The target is a CBS domain protein from Cocleimonas.

Target sequence: MKTINQILDVKGNQVYVTTPETCVIDAVKEMAKMKCGALIVLQESDIVGVITEQDFTRRVLLNDLDTNKTKVGEVMSSEVAVIEPQKTVSEGMAIMTDKRIRHLPVIDSNNDLIGIISIGDLVKEVIAEQETIIGQLEQYIHS

Starting nanobody (both chains are numbered sequentially): QVQLVESGGGLVQPGRSLRLSCAASGYTISGRAMAWYRQAPGKQRELVASIFPSGYTNYADSVKGRFTISRDNGKNTVYLQMNSLKPEDTAVYYCNVLGTNYWGQGTQVTVSS

Predicted starting complex, target first:
Amino acid sequence: MKTINQILDVKGNQVYVTTPETCVIDAVKEMAKMKCGALIVLQESDIVGVITEQDFTRRVLLNDLDTNKTKVGEVMSSEVAVIEPQKTVSEGMAIMTDKRIRHLPVIDSNNDLIGIISIGDLVKEVIAEQETIIGQLEQYIHS
Amino acid sequence: QVQLVESGGGLVQPGRSLRLSCAASGYTISGRAMAWYRQAPGKQRELVASIFPSGYTNYADSVKGRFTISRDNGKNTVYLQMNSLKPEDTAVYYCNVLGTNYWGQGTQVTVSS
Repeated sequence: MKTINQILDVKGNQVYVTTPETCVIDAVKEMAKMKCGALIVLQESDIVGVITEQDFTRRVLLNDLDTNKTKVGEVMSSEVAVIEPQKTVSEGMAIMTDKRIRHLPVIDSNNDLIGIISIGDLVKEVIAEQETIIGQLEQYIHS
Repeated sequence: QVQLVESGGGLVQPGRSLRLSCAASGYTISGRAMAWYRQAPGKQRELVASIFPSGYTNYADSVKGRFTISRDNGKNTVYLQMNSLKPEDTAVYYCNVLGTNYWGQGTQVTVSS
């Protein structure tokens, strides 16, 4: 099973980020521009939260908050699940399923944010591995 | 080995301009949020400006309208254009990759008459 680090080697180190002091309208514009549904909230070297399109809808729009005055830090989720780069694709899938999240920031042993993985990244690898296993079994059966 | 090297600091008179550069080696910055911090003697380090992969920028209120952060991903370099410098801008300026402990060694900017 591939590790998270092996996925990042192909995907690269791009992250989708914002700060607690960013206005929520600018965070949503960032999500639209980057074509992502979530931003990792950073304060210096630390991950301090995550904000999603769902957070914007439920915590900002449905509560009639002013999108130009409300800050990311006021509406973000402060509990952030992360994954270490040596974890497997299966372990990443388990965390995402258990926590009902679609993205995981990748944090190395030095507490540095080195990338982000999505559920799509992990599903792609699971499908590729299953195709390999199926091919090996077909060779065995036909030999 | 990740290295961030700041340059372009110096001694200038109030009202003048400086352009700081931060060249990265051993690390690709194009997918990352980059920041300039500064630290004056006896004070805590403070965020001055940040630039995100999308090109979105953010500034401290004290420098808004006077400083401009930019990047050249082809040169793997981040810049800080500092116009209308004031004595209170005197500090060591540091480049950082947000979300990491990757810092440069700093470059001194001194604004005095």

All structures and binding effects here are computed, and none has been tested by experiment.

Q: In the nanobody, Tyr56 of CDR2 packs against and hydrogen-bonds to the target's Asp26, while Leu98 of CDR3 grazes its Leu42 and Glu44. What do Tyr56→Ser and Leu98→Met do?

A: The mutant is predicted to bind far worse, with no reliable pose. Serine may be too short to replace the ring, though either substitution could contribute.

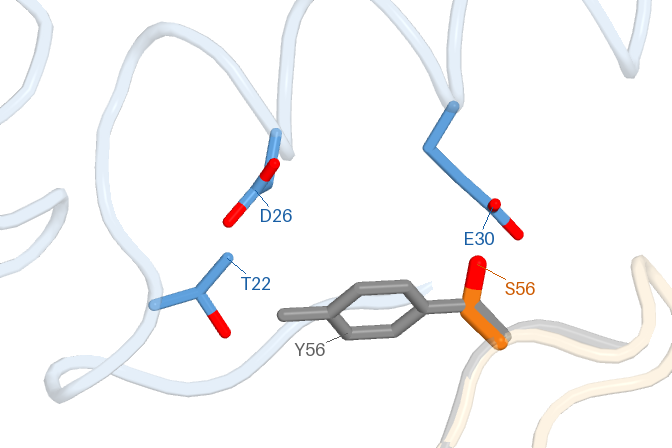
Tyr56→Ser laid onto the earlier pose near the target's Thr22, Asp26 and Glu30, with the old side chain gray, the new one orange and target residues blue. Only one of the repeated predictions is pictured each time, with dashes for its possible hydrogen bonds; the description keeps to bonds found in a majority of the models.

Q: Gly31 of CDR1 makes a backbone hydrogen bond with the target's Val15, and Tyr102 of CDR3 rests on its Asp112. How do Gly31→Ser and Tyr102→Phe fare?

A: Computed binding goes down sharply, and the starting design remains the incumbent. One hydroxyl is added and another removed, but without a dependable pose the cause stays unclear.

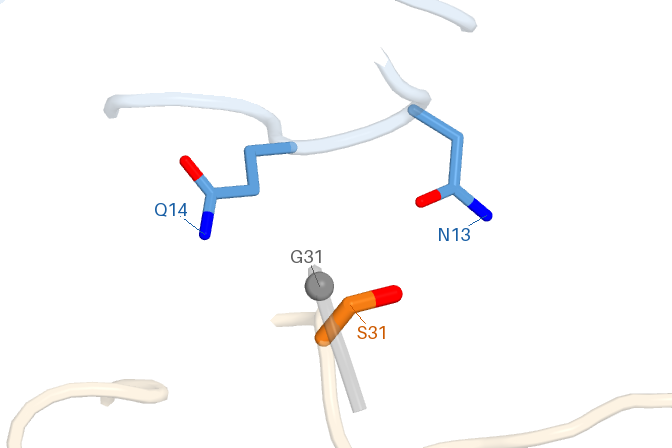
Gly31→Ser beside the target's Asn13 and Gln14.

Q: What about Gly31→Asn, Pro53→Leu and Leu98→Met together? Pro53, in CDR2, only brushes the target's Gln14, Val15 and Met34.

A: The modelled interface improves, making this the incumbent. Asn31 keeps the Val15 bond and packs against Asn13 and Gln14. Leu53 lies against Gln14, Tyr16 and Met34, and Met98 against Leu42. The backbones of binder residues 53 and 54 gain bonds to Glu30, while Gly99 loses one to Glu44. Fuller packing probably explains the gain, though no single substitution can claim it.

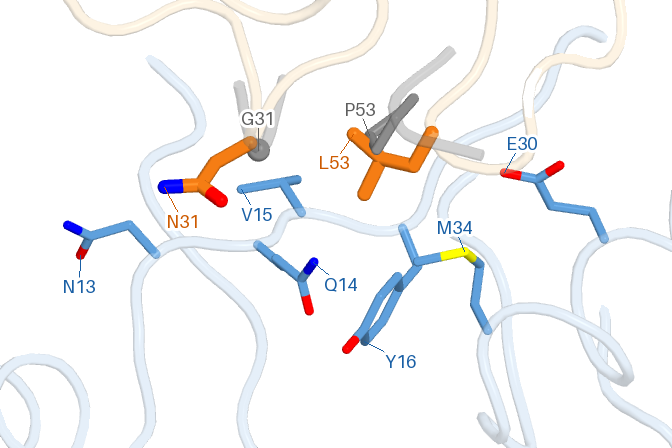
Pro53→Leu and Gly31→Asn among the target's Asn13, Gln14, Val15, Tyr16, Glu30 and Met34.

Q: Phe52 of CDR2 covers the target's Val17, Thr18 and Thr19, next door to the new Leu53. What follows from Phe52→Tyr and Leu53→Ser?

A: A much weaker binder is expected. Tyr52 touches Thr18 and Glu30 but leaves Val17 and Thr19. Ser53 keeps Tyr16 and Met34 but loses Gln14, and both backbone bonds to Glu30 disappear. Added polarity may suit this partly nonpolar patch poorly.

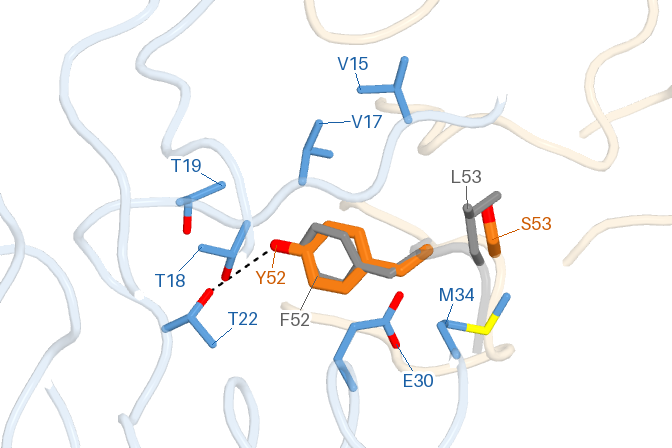
Phe52→Tyr and Leu53→Ser near the target's Val15, Val17, Thr18, Thr19, Glu30 and Met34.

Q: Ser54 of CDR2 hydrogen-bonds to the target's Glu30 and Lys33 and nestles against its Met34. Asn101 of CDR3 bonds through its backbone to the target's Asp112. What happens with Ser54→Asn and Asn101→Val?

A: The calculation strongly disfavors the pair and settles on no trustworthy pose. Asparagine may crowd serine's niche against the helix, or branched valine may strain CDR3.

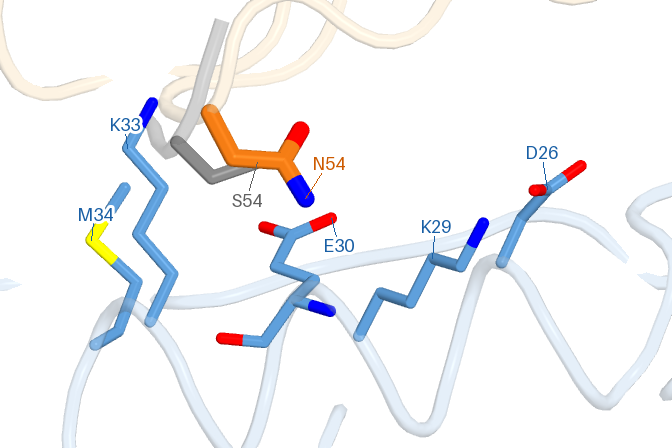
Ser54→Asn near the target's Asp26, Lys29, Glu30, Lys33 and Met34.

Q: The binder's own Met34, in CDR1, and Thr57, in CDR2, make no lasting contact with the target. What comes of Met34→Leu and Thr57→Ala?

A: This mutant is predicted to bind better and takes over as incumbent. Neither new residue holds a target contact, although Tyr102 gains a hydrogen bond to the target's Asp112. The effect is presumably indirect, perhaps through loop positioning.

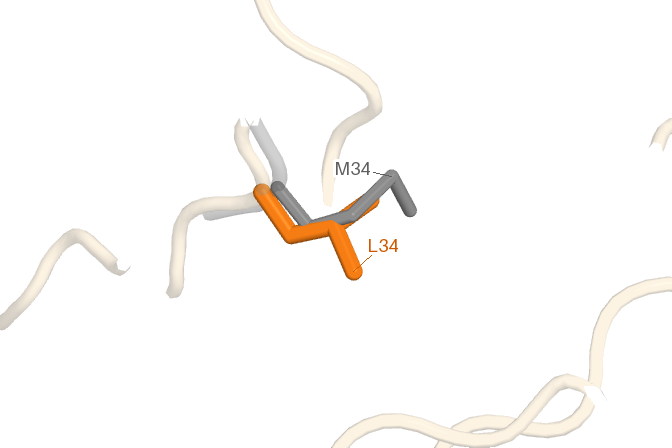
The binder's Met34→Leu, with no target residue near enough to draw.

Q: Ser50 of CDR2 skims the target's Thr19, while Asn31 and Leu53 both touch its Gln14. How does the combination of Asn31→Gly, Ser50→Gly and Leu53→Trp do?

A: The modelled interface deteriorates badly, leaving no credible pose. Tryptophan may be too bulky for leucine's place, and two glycines could loosen the loops.

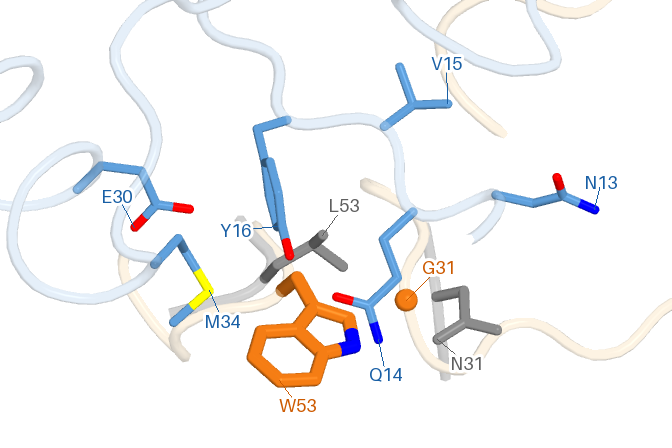
Leu53→Trp and Asn31→Gly among the target's Asn13, Gln14, Val15, Tyr16, Glu30 and Met34.

Q: Leu53 and Ser54 both pack against the target's Met34 and bond to its Glu30. What is the effect of Leu53→Lys and Ser54→Arg?

A: Computed binding falls steeply, and the placement becomes uncertain. Positive charges might seem to complement Glu30, but the target's Lys33 is also close, and long charged side chains probably fit poorly against Tyr16 and Met34.

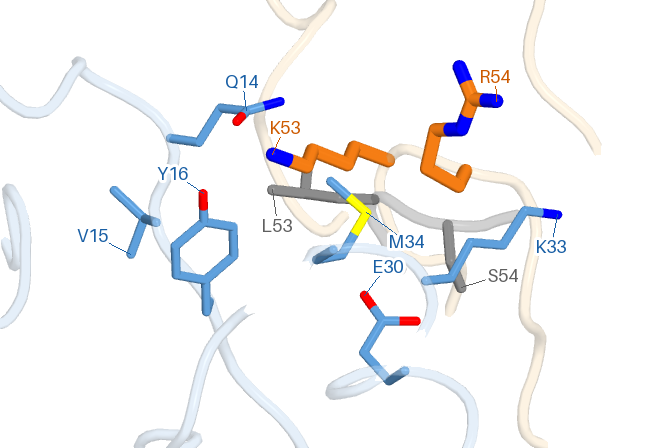
Leu53→Lys and Ser54→Arg laid onto the earlier pose near the target's Gln14, Tyr16, Glu30, Lys33 and Met34.

Q: Asn58 of CDR2 lightly touches the target's Thr19, Glu21 and Thr22, and Leu53 spans its Gln14, Tyr16 and Met34. Where do Leu53→Val and Asn58→Asp lead?

A: To a design predicted to bind much worse. Val53 loses Gln14 and the Glu30 bond. Asp58 bonds to Thr22 but sits near the like-charged Asp26. Asn31 also lets go of Asn13 and Val15, and Phe52 of Thr19. Shorter reach and repulsion may both contribute.

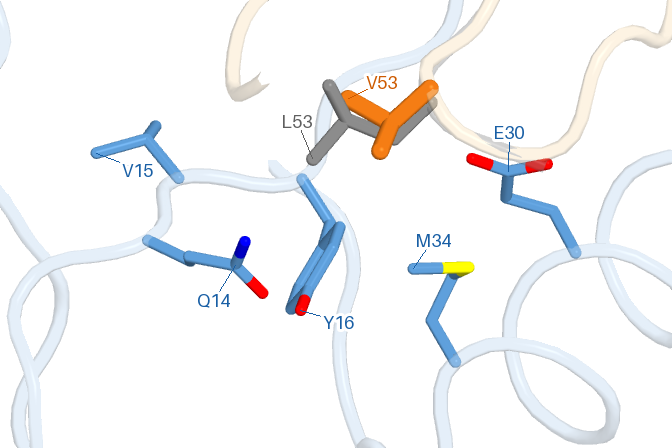
Leu53→Val near the target's Gln14, Val15, Tyr16, Glu30 and Met34.

Q: Asn31 holds the target's Asn13, Gln14 and Val15, and Leu53 bonds to its Glu30. What do Asn31→Ser and Leu53→Phe bring?

A: The mutant is heavily disfavored by the calculation. Ser31 merely grazes Val15, without the backbone bond. Phe53 keeps leucine's packing partners but loses the Glu30 bond. Similar packing may not be enough when the backbone bonds go.

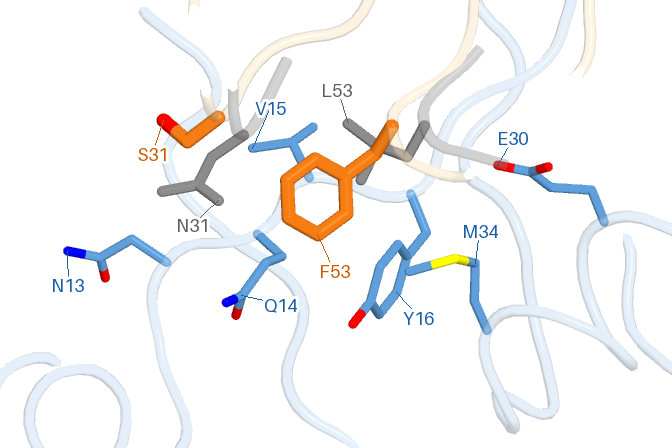
Leu53→Phe and Asn31→Ser among the target's Asn13, Gln14, Val15, Tyr16, Glu30 and Met34.

Q: Arg32 of CDR1 packs against the target's Val15 and bonds to its Leu113 backbone. Tyr56 currently leans on the target's Lys29 and Glu30. How do Arg32→Tyr and Tyr56→Phe compare?

A: Computed binding goes up, and both substitutions are carried forward. Tyr32 keeps both of arginine's contacts, and Phe56 packs against Asp26, so position 56 can do without a hydroxyl. A rigid, uncharged ring may suit Val15 better than arginine does, but the two effects are not separated.

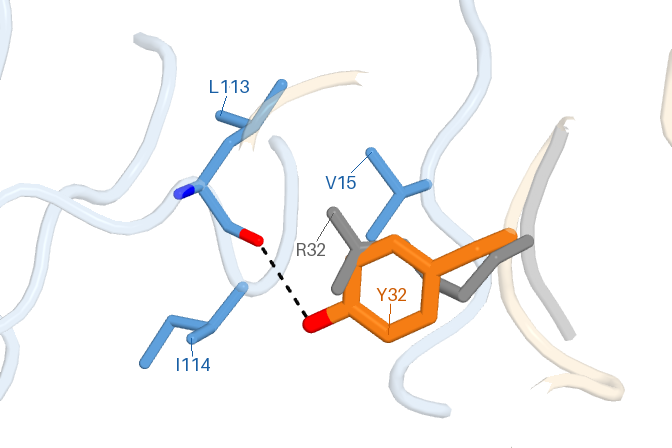
Arg32→Tyr beside the target's Val15, Leu113 and Ile114.

Q: Tyr32 bonds to the target's Leu113 backbone, and Tyr102 to its Asp112. What results from Tyr32→Ile and Tyr102→Asn?

A: The mutant is expected to be a weaker binder. Ile32 has no stable contact, and Asn102 scarcely reaches Asp112. The binder's Arg45 loses its salt bridge to Glu44, and Phe52 leaves Glu30. Both tyrosine positions seem to need length plus a hydrogen-bond donor.

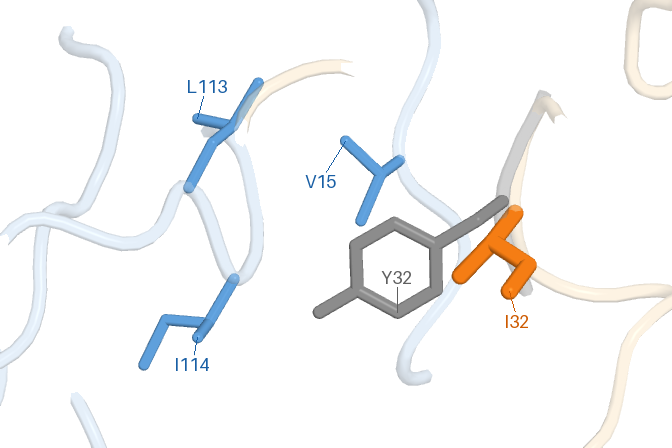
Tyr32→Ile beside the target's Val15, Leu113 and Ile114.

Q: Tyr32 sits on the target's Val15, Leu53 on its Gln14, Tyr16 and Met34, and Phe56 on its Asp26. What about Tyr32→Arg, Leu53→Ser and Phe56→Tyr?

A: The modelled interface deteriorates greatly. Arg32 preserves its contacts and Tyr56 adds a bond to Asp26, but Ser53 touches only Met34, and Asn31 loses Asn13 and Val15. This is the previous incumbent with just Leu53→Ser added, so serine likely accounts for much of the drop.

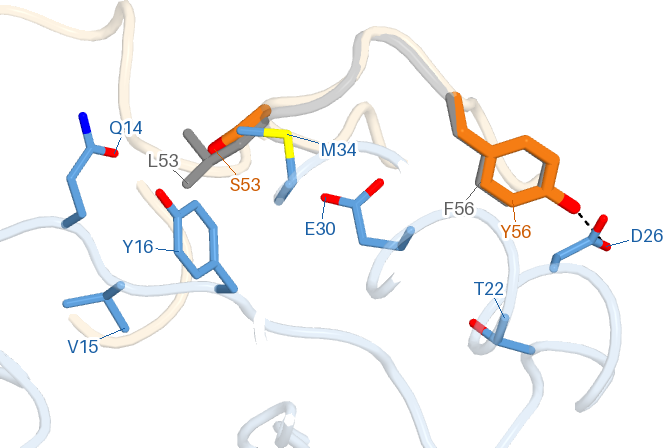
Leu53→Ser and Phe56→Tyr near the target's Gln14, Tyr16, Thr22, Asp26, Glu30 and Met34.

Q: Ser50 lies at the edge of the target's Thr19, Ser54 bonds to its Glu30, and Asn101 to its Asp112. How do Ser50→Gly, Ser54→Thr and Asn101→Asp turn out?

A: Predicted binding is far worse, with no convincing pose. Threonine's extra methyl may crowd the helix, and Asp101 could repel Asp112, but neither idea is tested alone.

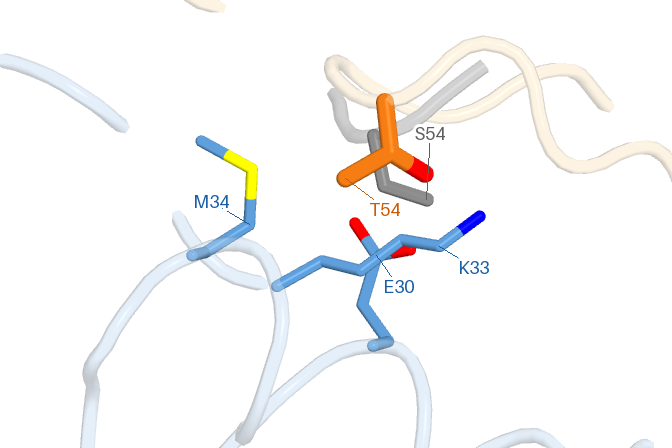
Ser54→Thr laid onto the earlier pose near the target's Glu30, Lys33 and Met34.

Q: Phe52 now covers the target's Thr18, Thr19 and Glu30, while Tyr32 and Tyr102 bond to its Leu113 and Asp112. What do Tyr32→Leu, Phe52→Leu and Tyr102→Met produce?

A: Computed binding goes down a long way. Leu32 and Met102 hold no persistent contacts, and Leu52 loses Thr19. Asn31 releases Asn13 and Val15, and the Arg45 salt bridge breaks, although Asn58 gains packing against Thr22. Aliphatic side chains apparently cannot match the rings' shape or the tyrosines' bonds.

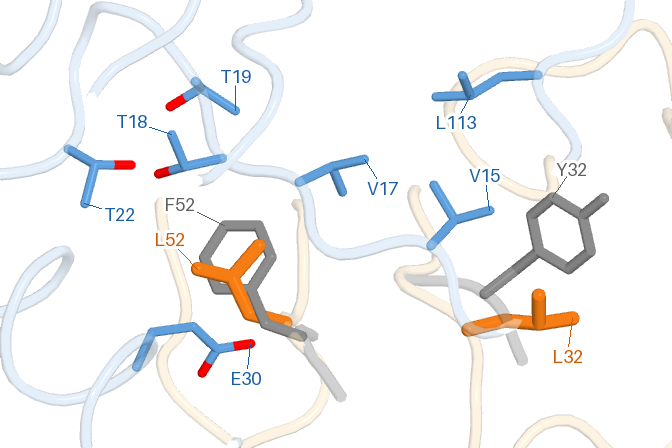
Phe52→Leu and Tyr32→Leu near the target's Val15, Val17, Thr18, Thr19, Glu30 and Leu113.

Q: With Leu53 against the target's Gln14, Tyr16 and Met34, and Tyr102 bonded to its Asp112, what happens on making Leu53→Met and Tyr102→Leu?

A: The calculation disfavors this mutant. Met53 reproduces all of leucine's contacts, whereas Leu102 loses hold of the target, and the Arg45 salt bridge to Glu44 vanishes. That points tentatively to position 102.

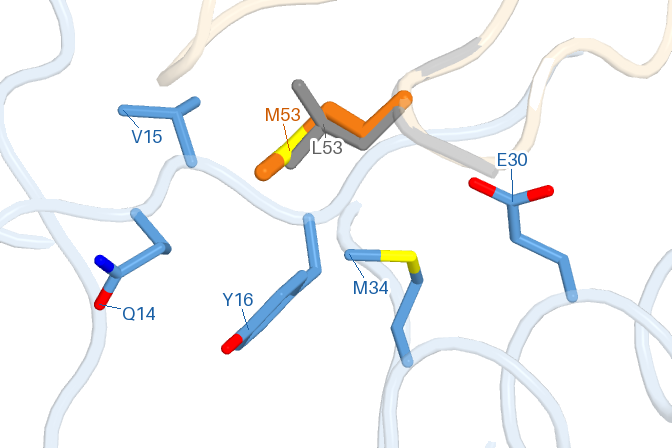
Leu53→Met near the target's Gln14, Val15, Tyr16, Glu30 and Met34.

The best design is the incumbent carrying Gly31→Asn, Arg32→Tyr, Met34→Leu, Pro53→Leu, Tyr56→Phe, Thr57→Ala and Leu98→Met. It is predicted to bind far better than the start, with a confidently modelled interface.

Final sequence: QVQLVESGGGLVQPGRSLRLSCAASGYTISNYALAWYRQAPGKQRELVASIFLSGFANYADSVKGRFTISRDNGKNTVYLQMNSLKPEDTAVYYCNVMGTNYWGQGTQVTVSS

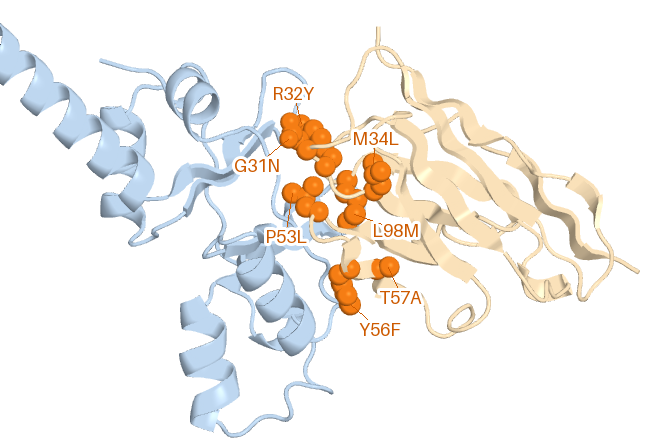
The final complex, with the target pale blue, the binder pale orange and side chains that differ from the start as orange spheres.

Although substitutions came in groups, the predictions favor a consistent pattern. In CDR1, Asn31 lies along the target's Asn13 to Val15, and position 32 needs a long donor, tyrosine or arginine, to reach the Leu113 backbone. In CDR2, they favor phenylalanine at 52 over the target's Thr18 and Thr19, a medium-sized hydrophobic residue such as leucine at 53 against Tyr16 and Met34, a small serine at 54 bonding to Glu30, and an aromatic ring at 56 beside Asp26. In CDR3, Met98 meets the target's Leu42, the backbone of residues 99 to 101 bonds to Leu113, Ser45 and Asp112, and Tyr102 adds another bond to Asp112. The framework's Tyr37, Arg45 and Trp103 surround the target's Glu44.

The calculations disfavor mutants with small, aromatic or charged residues at 53, anything larger than serine at 54, aliphatic residues at 32 or 102, or acidic residues near the target's Asp26 and Asp112.